# A nanobody against a DUSAM domain-containing protein from Myxococcaceae

Target sequence: MPDQRDWDAVSDLDRDLRNGTALEITEELRDLLRRTAVDVAIPAAEAERALQREADAATLTTEVARRIREGSRRLSRALTESTRRQEAGDMNGARQALRDAQAVEVVPLYVDIAQIQLESLDGD

Starting nanobody: QVQLVESGGGLVQAEGSLRLSCLVSGDVSSIRFMGWYRQAPGKQREFVARIFGDDFIDYADSVRGRFTISKDNSKKTLYLQMGSLQPEDTAVYYCRLLSTGDYWGQGTQVTVSS

In silico complex, binder last:
């Protein structure tokens, strides 16, 4: 299960990397990247290979952060569009906006949240 | 057990301000998708504001420019700063969390007198 503190930490590290701060390879960092790579559906073996080199660990950090950020934005847009369609009386369209986002999402948490909202609309 | 507890409601005169808080307690995997809803007597519950992923913020048209949503991840607390309050803002305000479940608070009453 994703941990909010882990996702904040990896996102902060990615911001630091973009600002020119070198990634410090510690056992704490390795553990963070192992957990968060799995959270965003990066295979564990791929994550382990990336942890062997500083440059590959930095790339992994950036990819994890990218999936978190872009998935969050995708789901946010879908929820907004779904709400607009619901207010216009277009319930099938409201559901479809969520299904479309879910169909391209790789992050399991975001898939699950889209499913929860879909089920809420079906109760209408 | 996940619990959402709202506070900060009360009675305020028109044009006044209030700040609502929502504390998330319990074992949650994420607090990234949170929002505020409200329900006036005899009306359906309506969307007020949401903050998704800390950088995707949206407001209902009726409150845009008057209300500000924010979150403190370290305190697991969602906020709603309400300004320029009008009698039509009178409602029970609910906090919502979408995570591995759909969680709602018990609500806090906001009453705006003319």
């Amino acid at each position: 299960m994703p941990d909010q503190r882990d996702w904040d930490a990896v996102s902060d590290l990615d911001r630091d990397l973009r600002n020119g701060t070198a990634l410090e390879i510690t056992e704490e960092l390795r553990d963070l990247l192992r957990r968060t790579a799995v959270d965003v559906a990066i295979p564990a073996a791929e994550a382990e290979r990336a942890l062997q080199r500083e440059a590959d660990a930095a790339t992994l950090t950036t990819e994890v952060a990218r999936r978190i950020r872009e998935g969050s934005r995708r789901l946010s847009r879908a929820l907004t569009e779904s709400t607009r369609r619901q207010e216009a009386g277009d319930m099938n369209g409201a559901r479809q906006a969520l299904r479309d986002a879910q169909a391209v999402e790789v992050v399991p948490l975001y898939v699950d949240i889209a499913q929860i909202q879909l089920e809420s609309l079906d109760g209408d | 057990q996940v619990q959402l507890v709202e506070s900060g409601g009360g009675l305020v005169q028109a044009e006044g301000s209030l700040r609502l808080s929502c504390l998330v307690s319990g074992d949650v995997s994420s607090i990234r998708f949170m929002g505020w809803y409200r329900q006036a007597p005899g009306k359906q519950r309506e969307f007020v504001a949401r903050i998704f992923g800390d950088d995707f913020i949206d407001y209902a048209d009726s409150v845009r420019g008057r209300f500000t949503i924010s979150k403190d991840n370290s305190k697991k607390t969602l906020y709603l700063q309400m300004g320029s309050l009008q009698p039509e803002d009178t409602a029970v305000y609910y906090c919502r969390l979408l995570s591995t479940g759909d969680y709602w608070g018990q609500g806090t009453q906001v009453t705006v007198s003319s």

The site was mostly helical. The binder's CDR1 met the target's N-terminal residues, from M1 to W7, CDR2 lay along the target helix carrying S72, S76, L79 and T83, and CDR3 reached the target's I113, I116 and Q117. Numbering is sequential along each chain, not an antibody scheme. All structures and changes in binding described here were computed, not measured.

## CDR3 and the target's C-terminal helix

Trial 1 paired S99I with G101L, and the predicted effect was strongly negative. Both original residues had only grazed the target, S99 near I113 and I116 and G101 near I116. The variant could not be placed with confidence, so there were no new contacts to explain the loss.

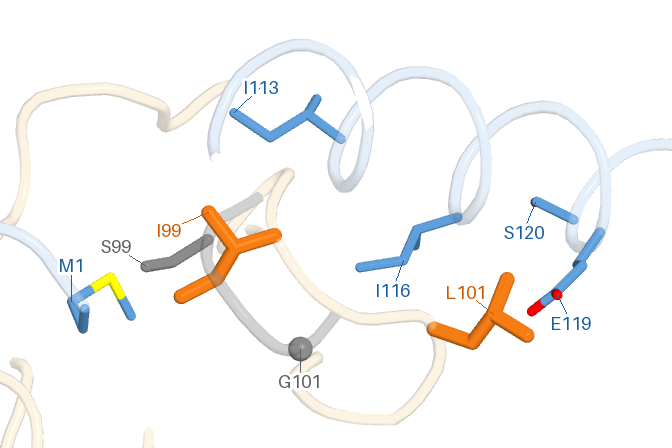
S99I and G101L near target I113, I116 and S120, with old side chains in gray, new ones in orange and target residues in blue. The close-ups each come from a single predicted structure, whose polar contacts are dashed; the text goes by what most predictions agree on, which may be fewer bonds.

In trial 2, R96H with G101W was predicted to destabilize the complex. Binder R96 had hydrogen bonded to target Q117, whereas the shorter histidine made no lasting contact. Tryptophan, for all its size, only brushed target I116, and binder S29 lost its hold on target M1 and Q4. The missing arginine bond may have contributed, though neither substitution was tested alone.

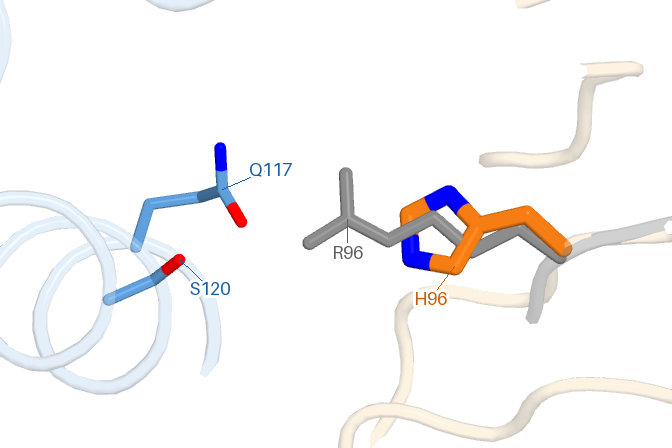
R96H beside target Q117 and S120.

## CDR2 and the central helix

The modelled interaction got weaker with D58L in trial 3. Leucine packed against target T80, which the aspartate had hardly reached. More contact did not help, perhaps because this polar spot suits a carboxylate better than a hydrocarbon.

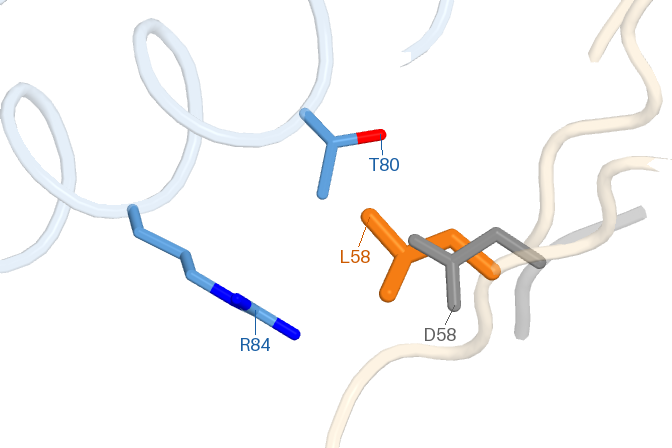
D58L beside target T80 and R84.

Trial 4, F52M, was superior by the score and became the best design so far. Methionine packed on target S76 and L79, just as phenylalanine had. Nearby, binder F33 gained contact with target L79 and binder D58 with target T80, while two CDR1 contacts with target M1 and W7 disappeared. A flexible side chain may have let its neighbours settle closer to the helix than a rigid ring did.

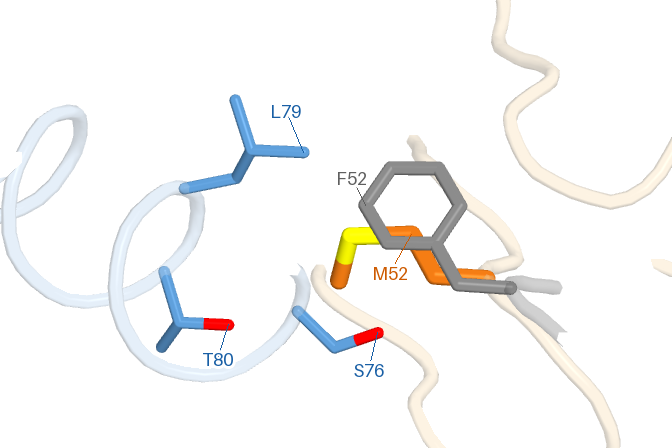
F52M with target S76, L79 and T80.

Trial 5 added G53S and F56Y, which were predicted to stabilize the complex and were both kept. Where glycine had scarcely met target S72, serine hydrogen bonded to target S72 and Y110 and packed on W7. The ring at binder position 56 moved from target S76 and R77 to R73 and S76. The pose shifted, giving binder R50 a bond to the target's S76 backbone but detaching binder S29 from target P2 and Q4. The new polar contacts could explain the gain, but it cannot be assigned to either substitution.

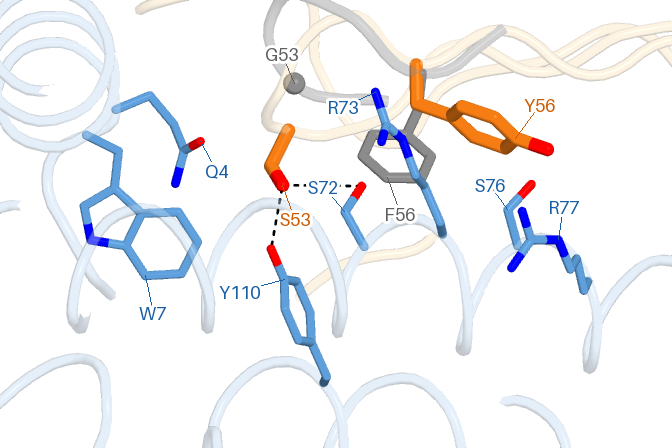
G53S and F56Y among target W7, S72, R73, S76 and Y110, with the old binder laid onto the new pose.

For F33I with Y56R, in trial 6, the predicted effect was negative. Binder F33 had packed on target L109, Y110 and I113, and isoleucine met L75 and I113 instead. Arginine at 56 still lay against target R73 but brought a like charge close to it, a plausible penalty. Binder R50 also lost its hydrogen bonds to target S76.

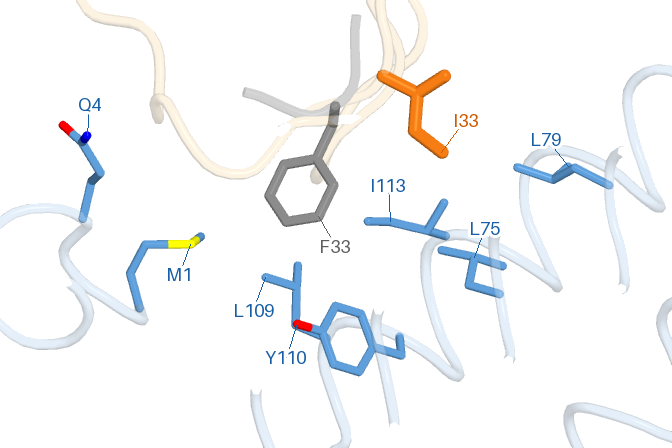
F33I near target L75, L109, Y110 and I113.

S53H, in trial 7, left the modelled interaction about the same and was not adopted. Histidine gave up the serine's contacts with target W7, S72 and Y110 and packed on target I68. Either the new packing compensated or those hydrogen bonds were worth little.

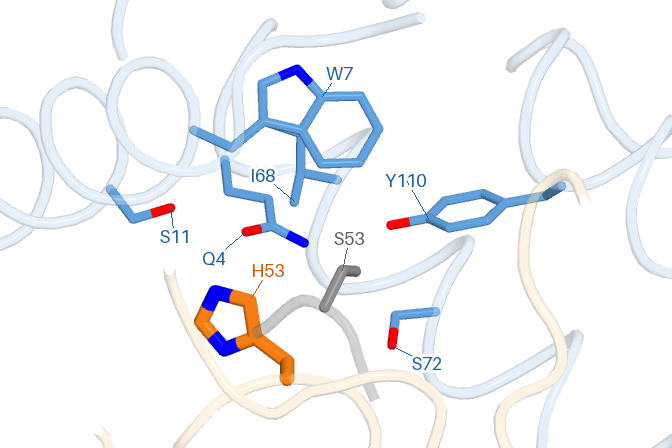
S53H among target W7, I68, S72 and Y110.

## The edge of CDR3 and CDR2

In trial 8, S99A was predicted to destabilize the complex greatly. Serine had only skimmed target M1, I113 and I116, and alanine made no steady contact, while binder R32 and F33 changed partners. Such marginal contacts do not explain so large a loss. The serine hydroxyl may help hold CDR3 in shape.

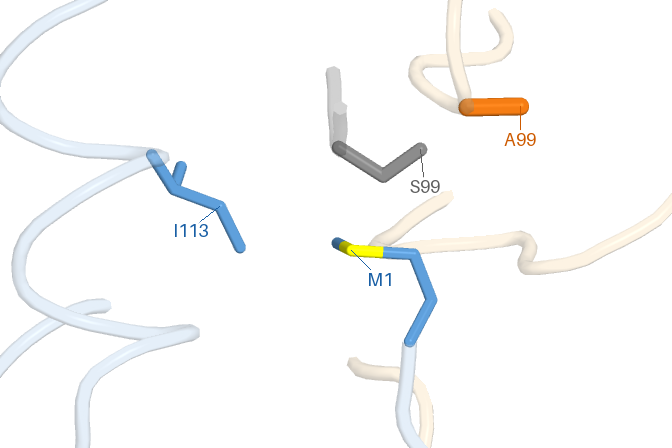
S99A near target M1 and I113.

Trial 9 combined Y56N with S99A and was far inferior by the score. No reliable pose emerged. Asparagine removed the ring that had rested on target R73 and S76, but S99A had already been very costly alone, so the share of Y56N remained unknown.

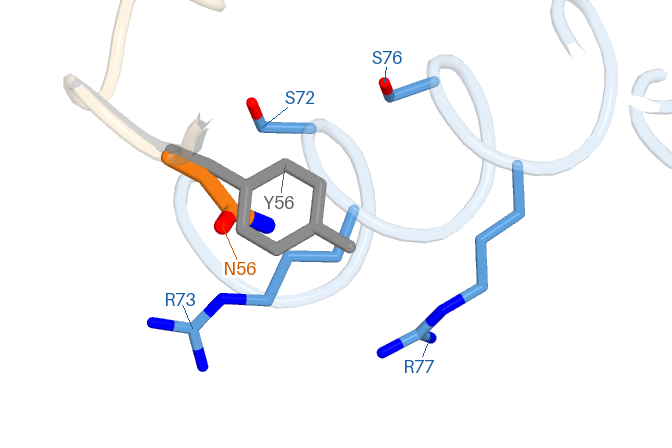
Y56N near target R73, S76 and R77, with the variant laid onto the earlier design's pose.

## CDR1 and the target's N-terminus

With I31P and G101R in trial 10, the modelled interaction got stronger, and both were carried forward. Binder I31 had by then no stable contact, whereas proline packed on target P2, D3, Q4, W7 and L109. The backbones of binder S29 and R32 also gained hydrogen bonds to target Q4. Proline restricts the backbone and may have held CDR1 in a fitting shape. Arginine at 101 only grazed target I116, as glycine had, so the contacts point to proline, although the pair was never separated.

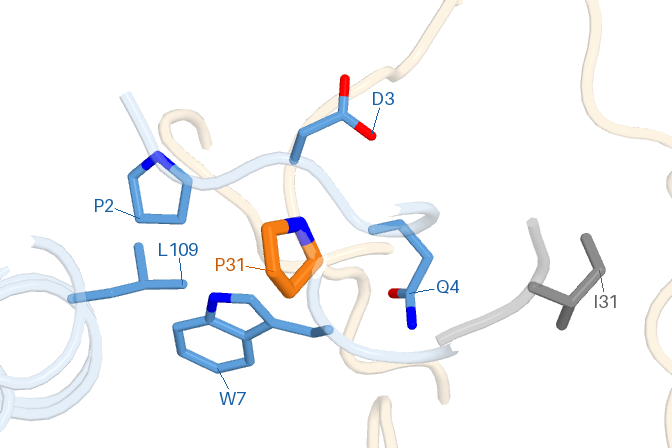
I31P among target P2, D3, Q4, W7 and L109, with the old binder laid onto the new pose.

Trial 11, S29L with R32Q, had an essentially neutral predicted effect and was not kept. Both positions bonded to target Q4 through their backbone before and after, which probably explains why the side chains mattered little.

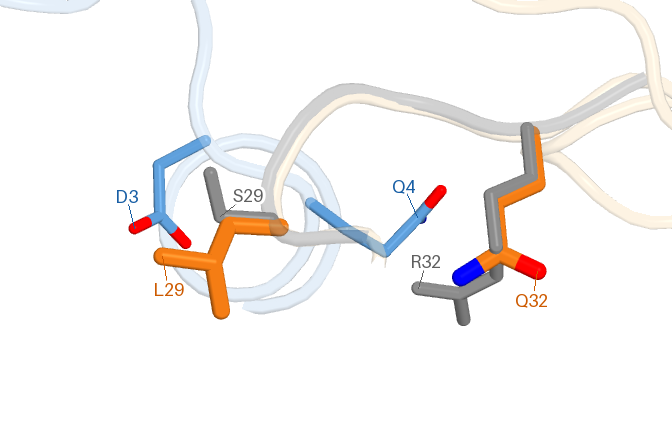
S29L and R32Q beside target D3 and Q4.

P31M and R50Q, in trial 12, made the modelled interaction much weaker. Methionine lost the proline's broad packing and made only a backbone hydrogen bond to target Q4. Binder R50 had bonded to target S76 and T80 and packed on L79, but the shorter glutamine reached only S76. The pose shifted, and with two well-connected residues gone at once, either could have been responsible.

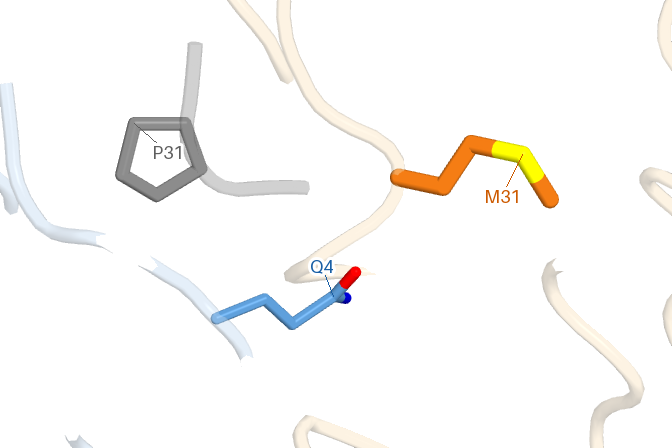
P31M beside target Q4, with the old binder laid onto the new pose.

The predicted effect of R32G with F33A, in trial 13, was positive, and this became the best design so far. Glycine lost the backbone bond to target Q4, and alanine gave up the ring's packing on target Y110 and I113. The only gain was binder L98 packing on target L79. The contacts do not account well for the result, though removing bulk may have let the surrounding loops sit better.

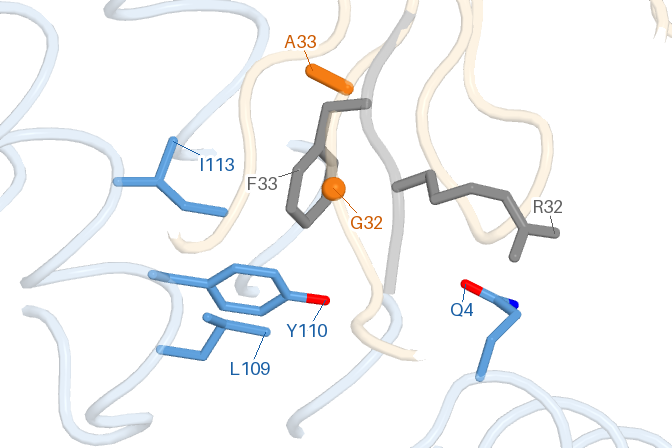
R32G and F33A near target Q4, L109, Y110 and I113.

In trial 14, T100R in CDR3 was about level by the score, and threonine stayed. It had lightly touched target M1, L109 and I116. Arginine packed on M1, but binder S30 lost its bond to the target's P2 backbone, and the two changes may have cancelled.

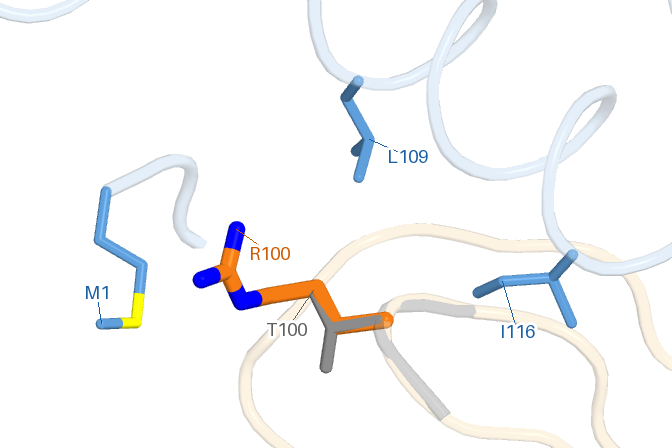
T100R near target M1, L109 and I116.

## CDR1 and CDR2 together

Trial 15, G32Y with M52F, was predicted to destabilize the complex sharply. Tyrosine only brushed target Q4, and phenylalanine met the same target residues as methionine, S72, L75 and S76. Binder S53 lost a backbone bond to target Q4. Crowding by the rings is possible, in keeping with trial 4, but the contacts leave the size of the loss unexplained.

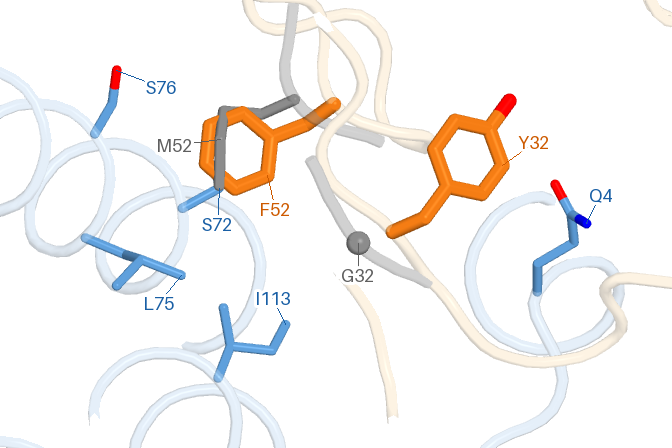
G32Y and M52F with target Q4, S72, L75, S76 and I113.

S29M with M52L, in trial 16, was inferior by the score. Position 29 kept its backbone bond to target Q4. Leucine at 52 still met target S72 and S76 but not L75, and binder F47, in the framework, lost contact with target T83 and E87. A branched side chain may fit here less well than methionine, although S29M could have played a part.

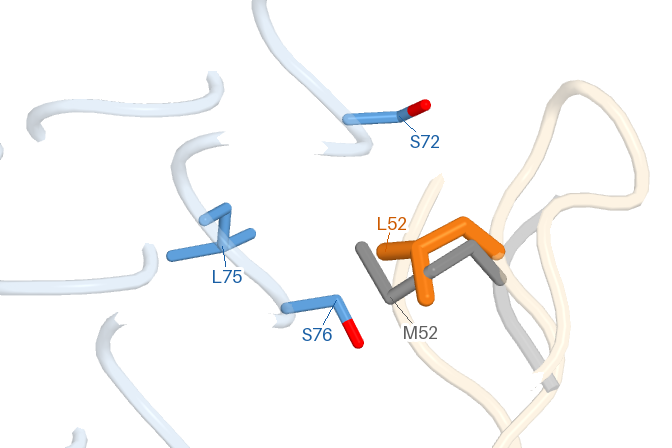
M52L with target S72, L75 and S76.

In trial 17, R50Y and S53Y weakened the modelled interaction. Tyrosine at 50 retained most of the arginine's contacts with target S76, L79 and T80, but not the bond to the S76 side chain. Tyrosine at 53 replaced a backbone bond to target Q4 with packing on Q4 and W7 and a bond to Y110. Between them, binder M52 lost contact with target L75 and S76, suggesting that the rings displaced it, and binder R64 came near the like charge of target R84.

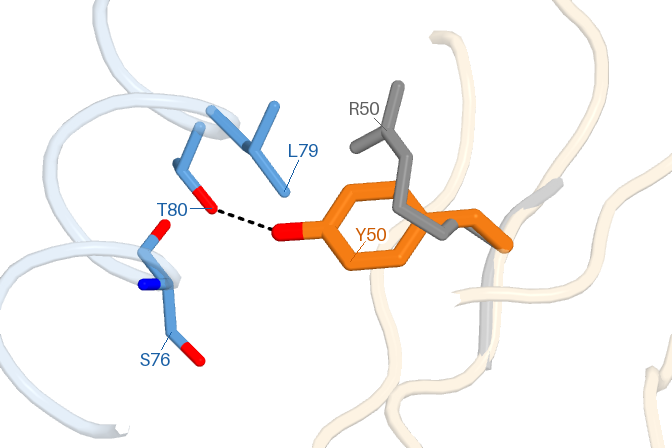
R50Y with target S76, L79 and T80, with the old binder laid onto the new pose.

## The resulting complex

The best design overall came from trial 13 and carried I31P, R32G, F33A, F52M, G53S, F56Y and G101R. It was far superior to the start by the score, and its interface was predicted with confidence.

Final nanobody: QVQLVESGGGLVQAEGSLRLSCLVSGDVSSPGAMGWYRQAPGKQREFVARIMSDDYIDYADSVRGRFTISKDNSKKTLYLQMGSLQPEDTAVYYCRLLSTRDYWGQGTQVTVSS

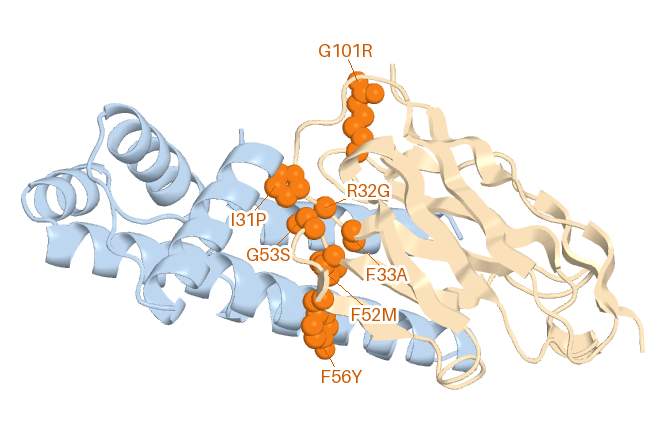
The whole final complex, with the target in pale blue, the binder in pale orange and side chains that differ from the start as orange spheres.

## What this target wants from a binder

At the target's N-terminus, the predictions favored a compact CDR1: proline at binder position 31, against target P2 to Q4, W7 and L109, followed by small residues at 32 and 33. Along the central helix they favored flexible methionine at binder position 52, on target S72, L75 and S76, with arginine at 50 and aspartate at 58 hydrogen bonding to target T80. Serine at 53 and tyrosine at 56 were favored as a pair, though histidine at 53 did about as well.

In CDR3, the preferred design kept R96 bonded to target Q117, L98 on the hydrophobic patch of target L79, I113 and I116, and serine at 99. The binder's framework also took part, with F47 on target T83 and a salt bridge from R45 to target D124.

The predictions argued most clearly against replacing binder S99, placing leucine at 58 or keeping phenylalanine at 52. Evidence from paired substitutions also discouraged a positive charge facing target R73, shorter replacements for binder R50 or R96, and tyrosines at binder positions 32, 50 and 53.